The binder covers a surface with two parts: a run of strands bearing aromatic and acidic side chains, and a helix on which acidic residues lie beside a hydrophobic patch. This surface belongs to the target, a HicB family antitoxin from a Paenibacillus toxin-antitoxin system.

Target sequence: MEKDIDYYMSLPYTQRVNRVEDEDGAYFFAKIEELPGCHTDGNTAEEAIVELQQVMRDYLEVKLEMGASIPEPTGLPSGKFPLRLPKSLHAELQQMAAREEVSLNQLMVYILAKAAGSGSNEEAAALN

The starting design is a helical minibinder of 63 residues, whose first helix lies against the target's strands and whose second lies along the target's helix.

Starting sequence: SEEAEKVARKLNQAFEEAGIHRKYIIALQMNFSDEQLAEMLEALEAGEVTAQDLEELAKRVMQ

Predicted starting complex, target first:
């Protein structure tokens, strides 16, 4: 089944609206978090949200016409990202991982889960 | 970013005032960097290009 405009409009995209005041005056800015460039403004929050629906349809139409990929709202990130470290820290972590007889990746997951778990009780599940 | 969103907002306002469909701003955003879009806005505000010139550019990149 092909993904058309109605398919994407049914997905749980995150709508955000904020009151903005700058040198141009006060207005309400509305956007779809997961769709870069999909935004509008209005004199009231309600007007901005209503207009955002039509803007989203126009956005999807252009993306589909050009064959561009369309981000879908997801519950969780992939778990993969590039990380750059100072050379001395990288070496230190490699030595620590060797002493613990784990991979560098396993060591870093453990450290990050422990640090993130300082305010959370789900760190044990994340290590599995 | 906040500045890129502000540029796009002003371009959208100019297109709306000219009666040009917002889809053309979306097409420009997909094909040009934030820096290039800011340059388009500056040129538009300086009277060096028209909204119709930018509409035509958008139509070309959509083909």
């Amino acid at each position: 089944m092909e993904k058309d405009i109605d398919y994407y409009m049914s997905l749980p995209y995150t709508q955000r609206v904020n009151r903005v005041e700058d040198e141009d005056g006060a207005y309400f800015f509305a956007k779809i978090e997961e769709l870069p460039g999909c935004h509008t403004d209005g004199n009231t929050a309600e007007e901005a949200i209503v207009e955002l629906q039509q803007v989203m349809r126009d956005y999807l139409e252009v993306k589909l016409e050009m064959g561009a990929s369309i981000p879908e709202p997801t519950g969780l990130p992939s778990g993969k990202f590039p990380l750059r470290l100072p050379k001395s820290l990288h070496a230190e972590l490699q030595q620590m991982a060797a002493r613990e007889e784990v991979s560098l990746n396993q060591l870093m997951v453990y450290i990050l889960a422990k640090a993130a778990g300082s305010g959370s009780n789900e760190e044990a599940a994340a290590l599995n | 970013s906040e500045e890129a969103e502000k540029v796009a907002r002003k371009l959208n306002q100019a297109f709306e005032e000219a009666g040009i469909h917002r889809k053309y701003i979306i097409a420009l955003q997909m094909n040009f960097s934030d820096e290039q879009l800011a340059e388009m806005l500056e040129a538009l505000e300086a009277g060096e290009v028209t909204a119709q010139d930018l509409e035509e550019l958008a139509k070309r990149v959509m083909q």

Every verdict on binding comes from a prediction of the interface, so structures and outcomes alike are computed, not measured. Each step makes one substitution in the running best and is compared with it.

## Step 1: Met30→Trp

Met30, in the binder's second helix, rests against target Lys63 and Met66. Tryptophan here is predicted to be severely damaging, and methionine stays. The variant has no reliable bound arrangement to inspect, but the large, rigid indole is probably too bulky for the site.

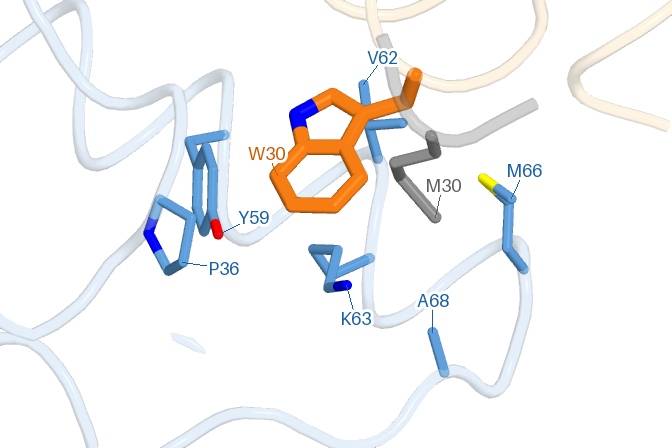
Met30→Trp, with the old side chain in gray, the new one in orange and target residues, including Tyr59, Val62, Lys63 and Met66, in blue. The close-ups each come from a single predicted structure, whose polar contacts are dashed; some don't hold up in repeat predictions, and the text doesn't count them.

## Step 2: Met62→Asn

From the fourth helix, binder Met62 only grazes target Glu65 and Met66. The substitution is predicted to be damaging and is dropped. The binder's placement becomes uncertain. A short polar amide may be a poor replacement for a nonpolar chain at the edge of the hydrophobic patch.

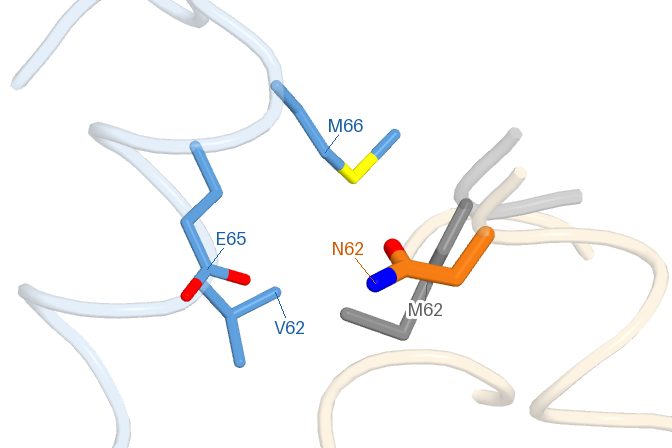
Binder Met62→Asn beside target Val62, Glu65 and Met66.

## Step 3: Arg22→Met

Arg22 of the binder's second helix forms salt bridges with target Glu51 and Asp58 and lies against Val55. Methionine is predicted to be damaging, so arginine remains. No dependable model of the complex emerges. The likely cost is the charge, since methionine could cover a valine but cannot pair with carboxylates.

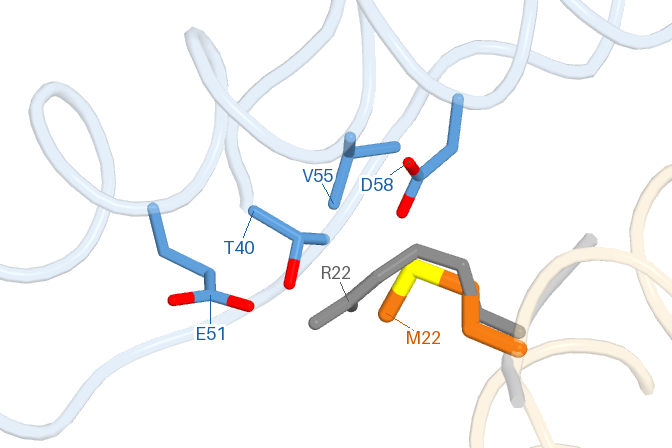
Arg22→Met with target Thr40, Glu51, Val55 and Asp58.

## Step 4: Ala27→Leu

Binder Ala27, also in the second helix, just reaches target Val62. Leucine is predicted to be tolerated, with no real gain, and is not kept. It does settle against target Val62 and Met66, which shows that added hydrophobic contact need not improve a design.

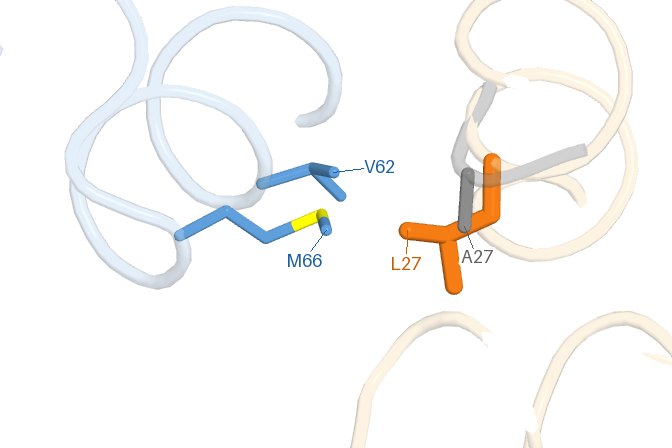
Ala27→Leu next to target Val62 and Met66.

## Step 5: Asn31→Tyr

A turn further along, binder Asn31 brushes target Met66. The prediction for tyrosine is neutral, leaving the starting design as the running best. The ring finds no lasting partner on the target, which probably explains why its extra surface adds nothing.

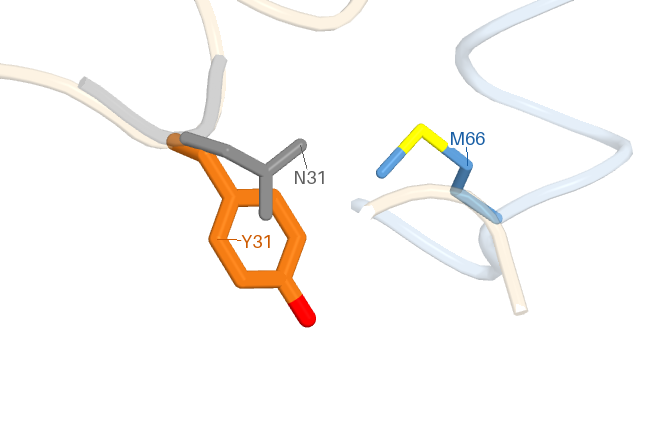
Asn31→Tyr near target Met66.

## Step 6: Asn12→Lys

Asn12 sits in the binder's first helix without any consistent target contact. Lysine is predicted to be strongly advantageous and enters the running best. It forms a hydrogen bond to target Thr40. Elsewhere, binder Lys23 gains salt bridges with target Glu61 and Glu65, and binder Met30 trades target Met66 for Tyr59. The longer side chain plausibly spans a gap that asparagine cannot, bringing a positive charge near target Asp41.

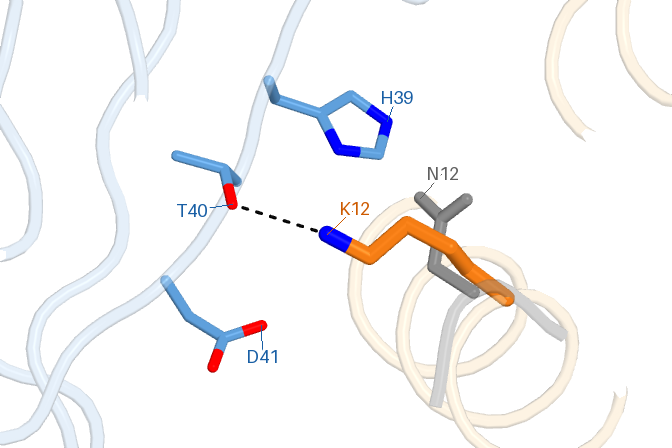
Asn12→Lys with target His39, Thr40 and Asp41.

## Step 7: Glu55→Lys

Binder Glu55, in the fourth helix, lies away from the target. Reversing its charge is predicted to be damaging, and glutamate is retained. Lysine makes no contact either, but binder Lys23 loses its salt bridge to target Glu65, and binder Met62 comes off target Met66. The effect seems indirect, perhaps through altered charge interactions within the binder.

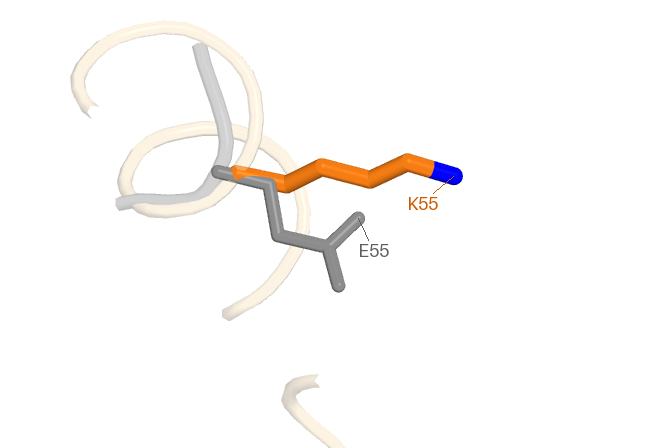
Glu55→Lys, with no target residue close enough to be drawn.

## Step 8: Met30→Ile

In the running best, binder Met30 lies against target Tyr59, Val62 and Lys63. Isoleucine is predicted to be advantageous and is carried forward. It contacts Tyr59 and Lys63, while the first helix changes partners. Binder Glu2 and Lys6 gain target Val20, and binder Glu5 exchanges a salt bridge to target Lys31 for a hydrogen bond to Asn18. Binder Lys10 and Lys12 lose their links to target Asp24 and Thr40, respectively. A compact, branched side chain may seat the binder better than flexible methionine or bulky tryptophan.

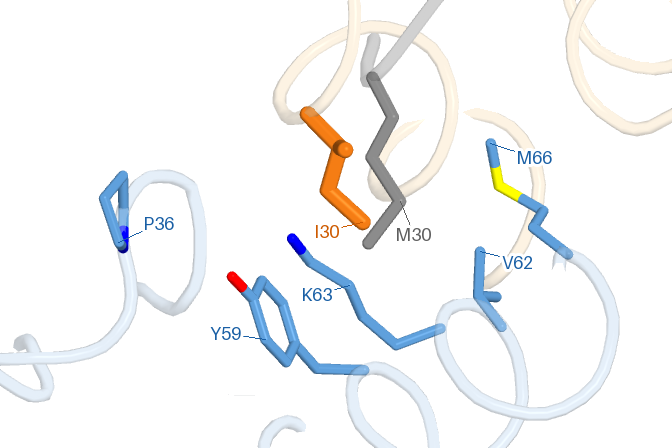
Met30→Ile among target Pro36, Tyr59, Val62, Lys63 and Met66.

## Step 9: Lys6→Arg

Lys6, in the binder's first helix, leans on target Val20. Arginine is predicted to be tolerated but no better, so lysine stays. The new side chain only skims target Asp22 and Tyr27, and binder Glu2 loses touch with Val20, suggesting that these Val20 contacts matter little.

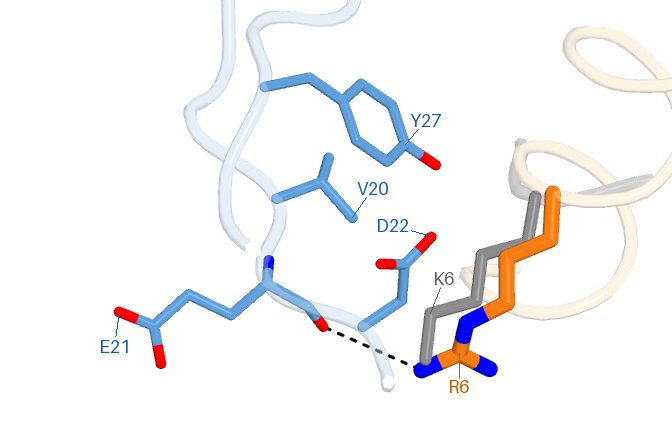
Lys6→Arg with target Val20, Glu21, Asp22 and Tyr27.

## Step 10: Lys12→Leu

Binder Lys12 now forms a salt bridge with target Asp41. Replacing it with leucine is predicted to be highly damaging, and the running best is unchanged. Leucine has no stable hold on the target. The contacts with target Asn18 and Val20 also disappear, although binder Glu5 and Arg9 gain salt bridges to target Lys31 and Asp24, respectively. With both asparagine and leucine faring much worse than lysine, the position appears to need reach and positive charge.

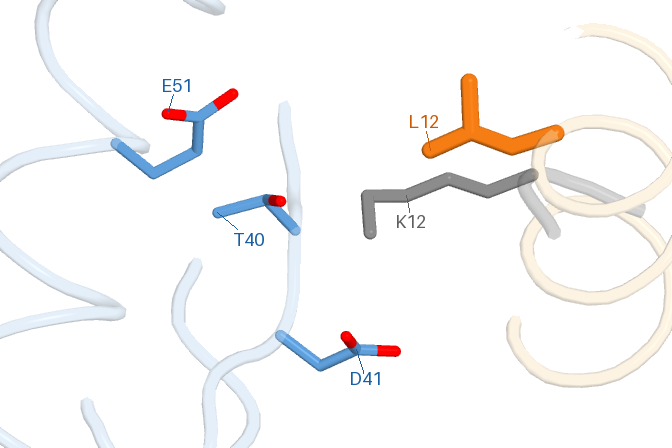
Lys12→Leu near target Thr40, Asp41 and Glu51.

## Step 11: Gln29→Phe

Gln29, in the binder's second helix, sits against target His39. The prediction for phenylalanine is advantageous, making this variant the running best. The ring keeps the His39 contact and extends to Gly37 in a target loop. Glycine leaves the backbone accessible, and a flat aromatic face probably covers this spot better than a flexible amide.

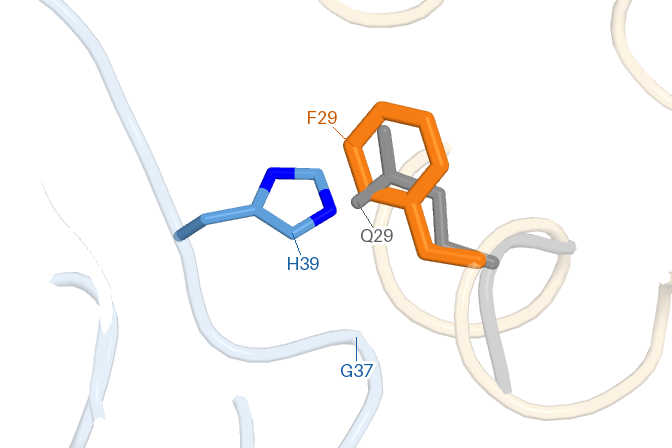
Gln29→Phe beside target Gly37 and His39.

## Step 12: Lys6→Arg alongside Phe29

Binder Lys6 now touches target Val20 and Asp22 and donates a hydrogen bond to the backbone of Glu21. In this setting arginine is again predicted to be neutral, and it is not adopted. It preserves the backbone bond and the Asp22 contact, so either long, basic side chain seems to serve.

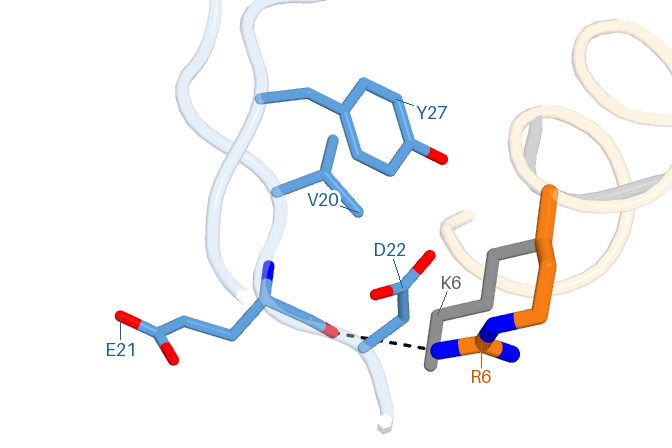
Lys6→Arg alongside target Val20, Glu21, Asp22 and Tyr27.

## Step 13: Arg9→Leu

From the first helix, binder Arg9 lies across target Tyr27 and forms a salt bridge with Asp41. This substitution is predicted to be damaging and is set aside. Leucine still touches both residues, but the salt bridge is gone, as are the contacts of binder Glu5 and Lys6 with target Asn18, Val20 and Glu21. Nonpolar contact alone apparently cannot replace the charge pair.

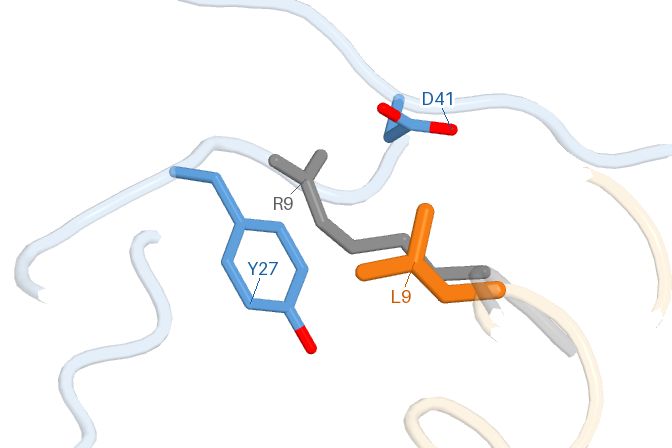
Arg9→Leu with target Tyr27 and Asp41.

## Step 14: Glu5→Lys

Binder Glu5, early in the first helix, hydrogen-bonds to target Asn18 and rests on target Phe29. The charge reversal is predicted to be tolerated, without benefit, so glutamate stays. Lysine keeps the ring contact and gives up the hydrogen bond, which suggests that neither that bond nor the sign of the charge is critical.

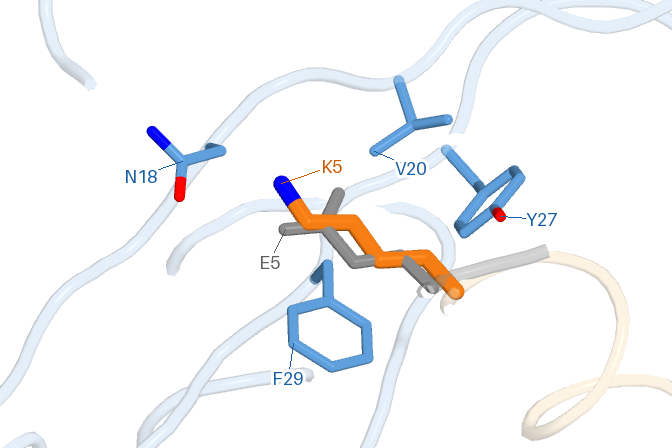
Glu5→Lys with target Asn18, Val20, Tyr27 and Phe29.

## Step 15: Ala8→Ser

Ala8 of the binder's first helix makes glancing contact with target Phe29 and His39. Serine is predicted to make essentially no difference and is not taken forward. It touches the same residues just as lightly, and its hydroxyl seems to find no useful partner.

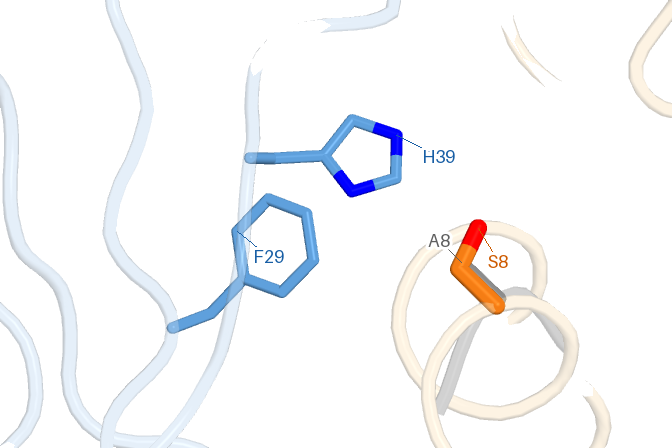
Ala8→Ser near target Phe29 and His39.

## Step 16: Ile25→Leu

Binder Ile25, in the second helix, has no persistent contact with the target. Leucine is predicted to be advantageous and is kept. It has no such contact either, so the interface does not explain the gain. Leucine's greater helix propensity, or a better fit within the binder, may be responsible.

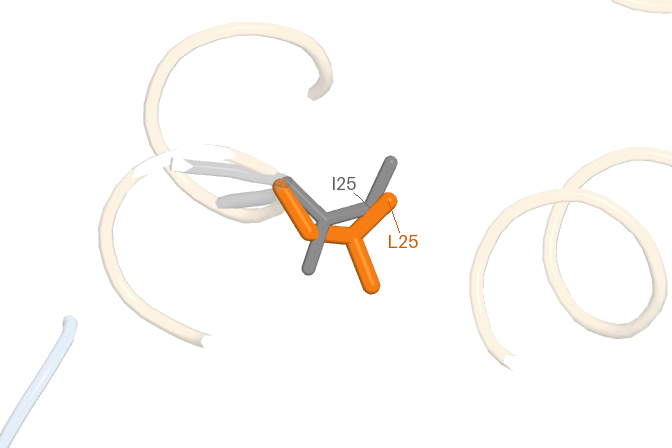
Ile25→Leu, with no target residue near enough to appear.

## The resulting design

The best design overall is Asn12→Lys + Ile25→Leu + Gln29→Phe + Met30→Ile. Together these substitutions are predicted to be strongly advantageous over the start, and the interface is modelled with confidence.

Final sequence: SEEAEKVARKLKQAFEEAGIHRKYLIALFINFSDEQLAEMLEALEAGEVTAQDLEELAKRVMQ

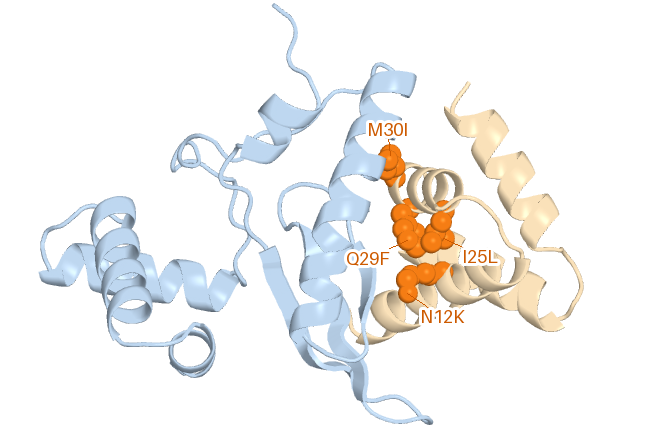
The whole final complex, with the target in pale blue, the binder in pale orange and the side chains that differ from the start as orange spheres.

## What this target wants from a binder

The predictions favor long, positively charged side chains facing the target's acids: binder Arg9 and Lys12 at target Asp41, and binder Arg22 at target Asp58. On the hydrophobic patch around target Tyr59 and Val62, they favor a compact aliphatic residue, isoleucine, at binder position 30. Binder Met62 and the untested Ile26 also cover this patch. Phenylalanine is preferred at binder position 29, over target Gly37 and His39, and leucine at position 25, off the interface.

Binder positions 5, 6, 8, 27 and 31 accept the substitutions tried without predicted gain. The predictions argue against nonpolar replacements at binder positions 9, 12 and 22, a side chain as large as tryptophan at 30, a short polar one at 62, and charge reversal at 55, even though that residue does not touch the target.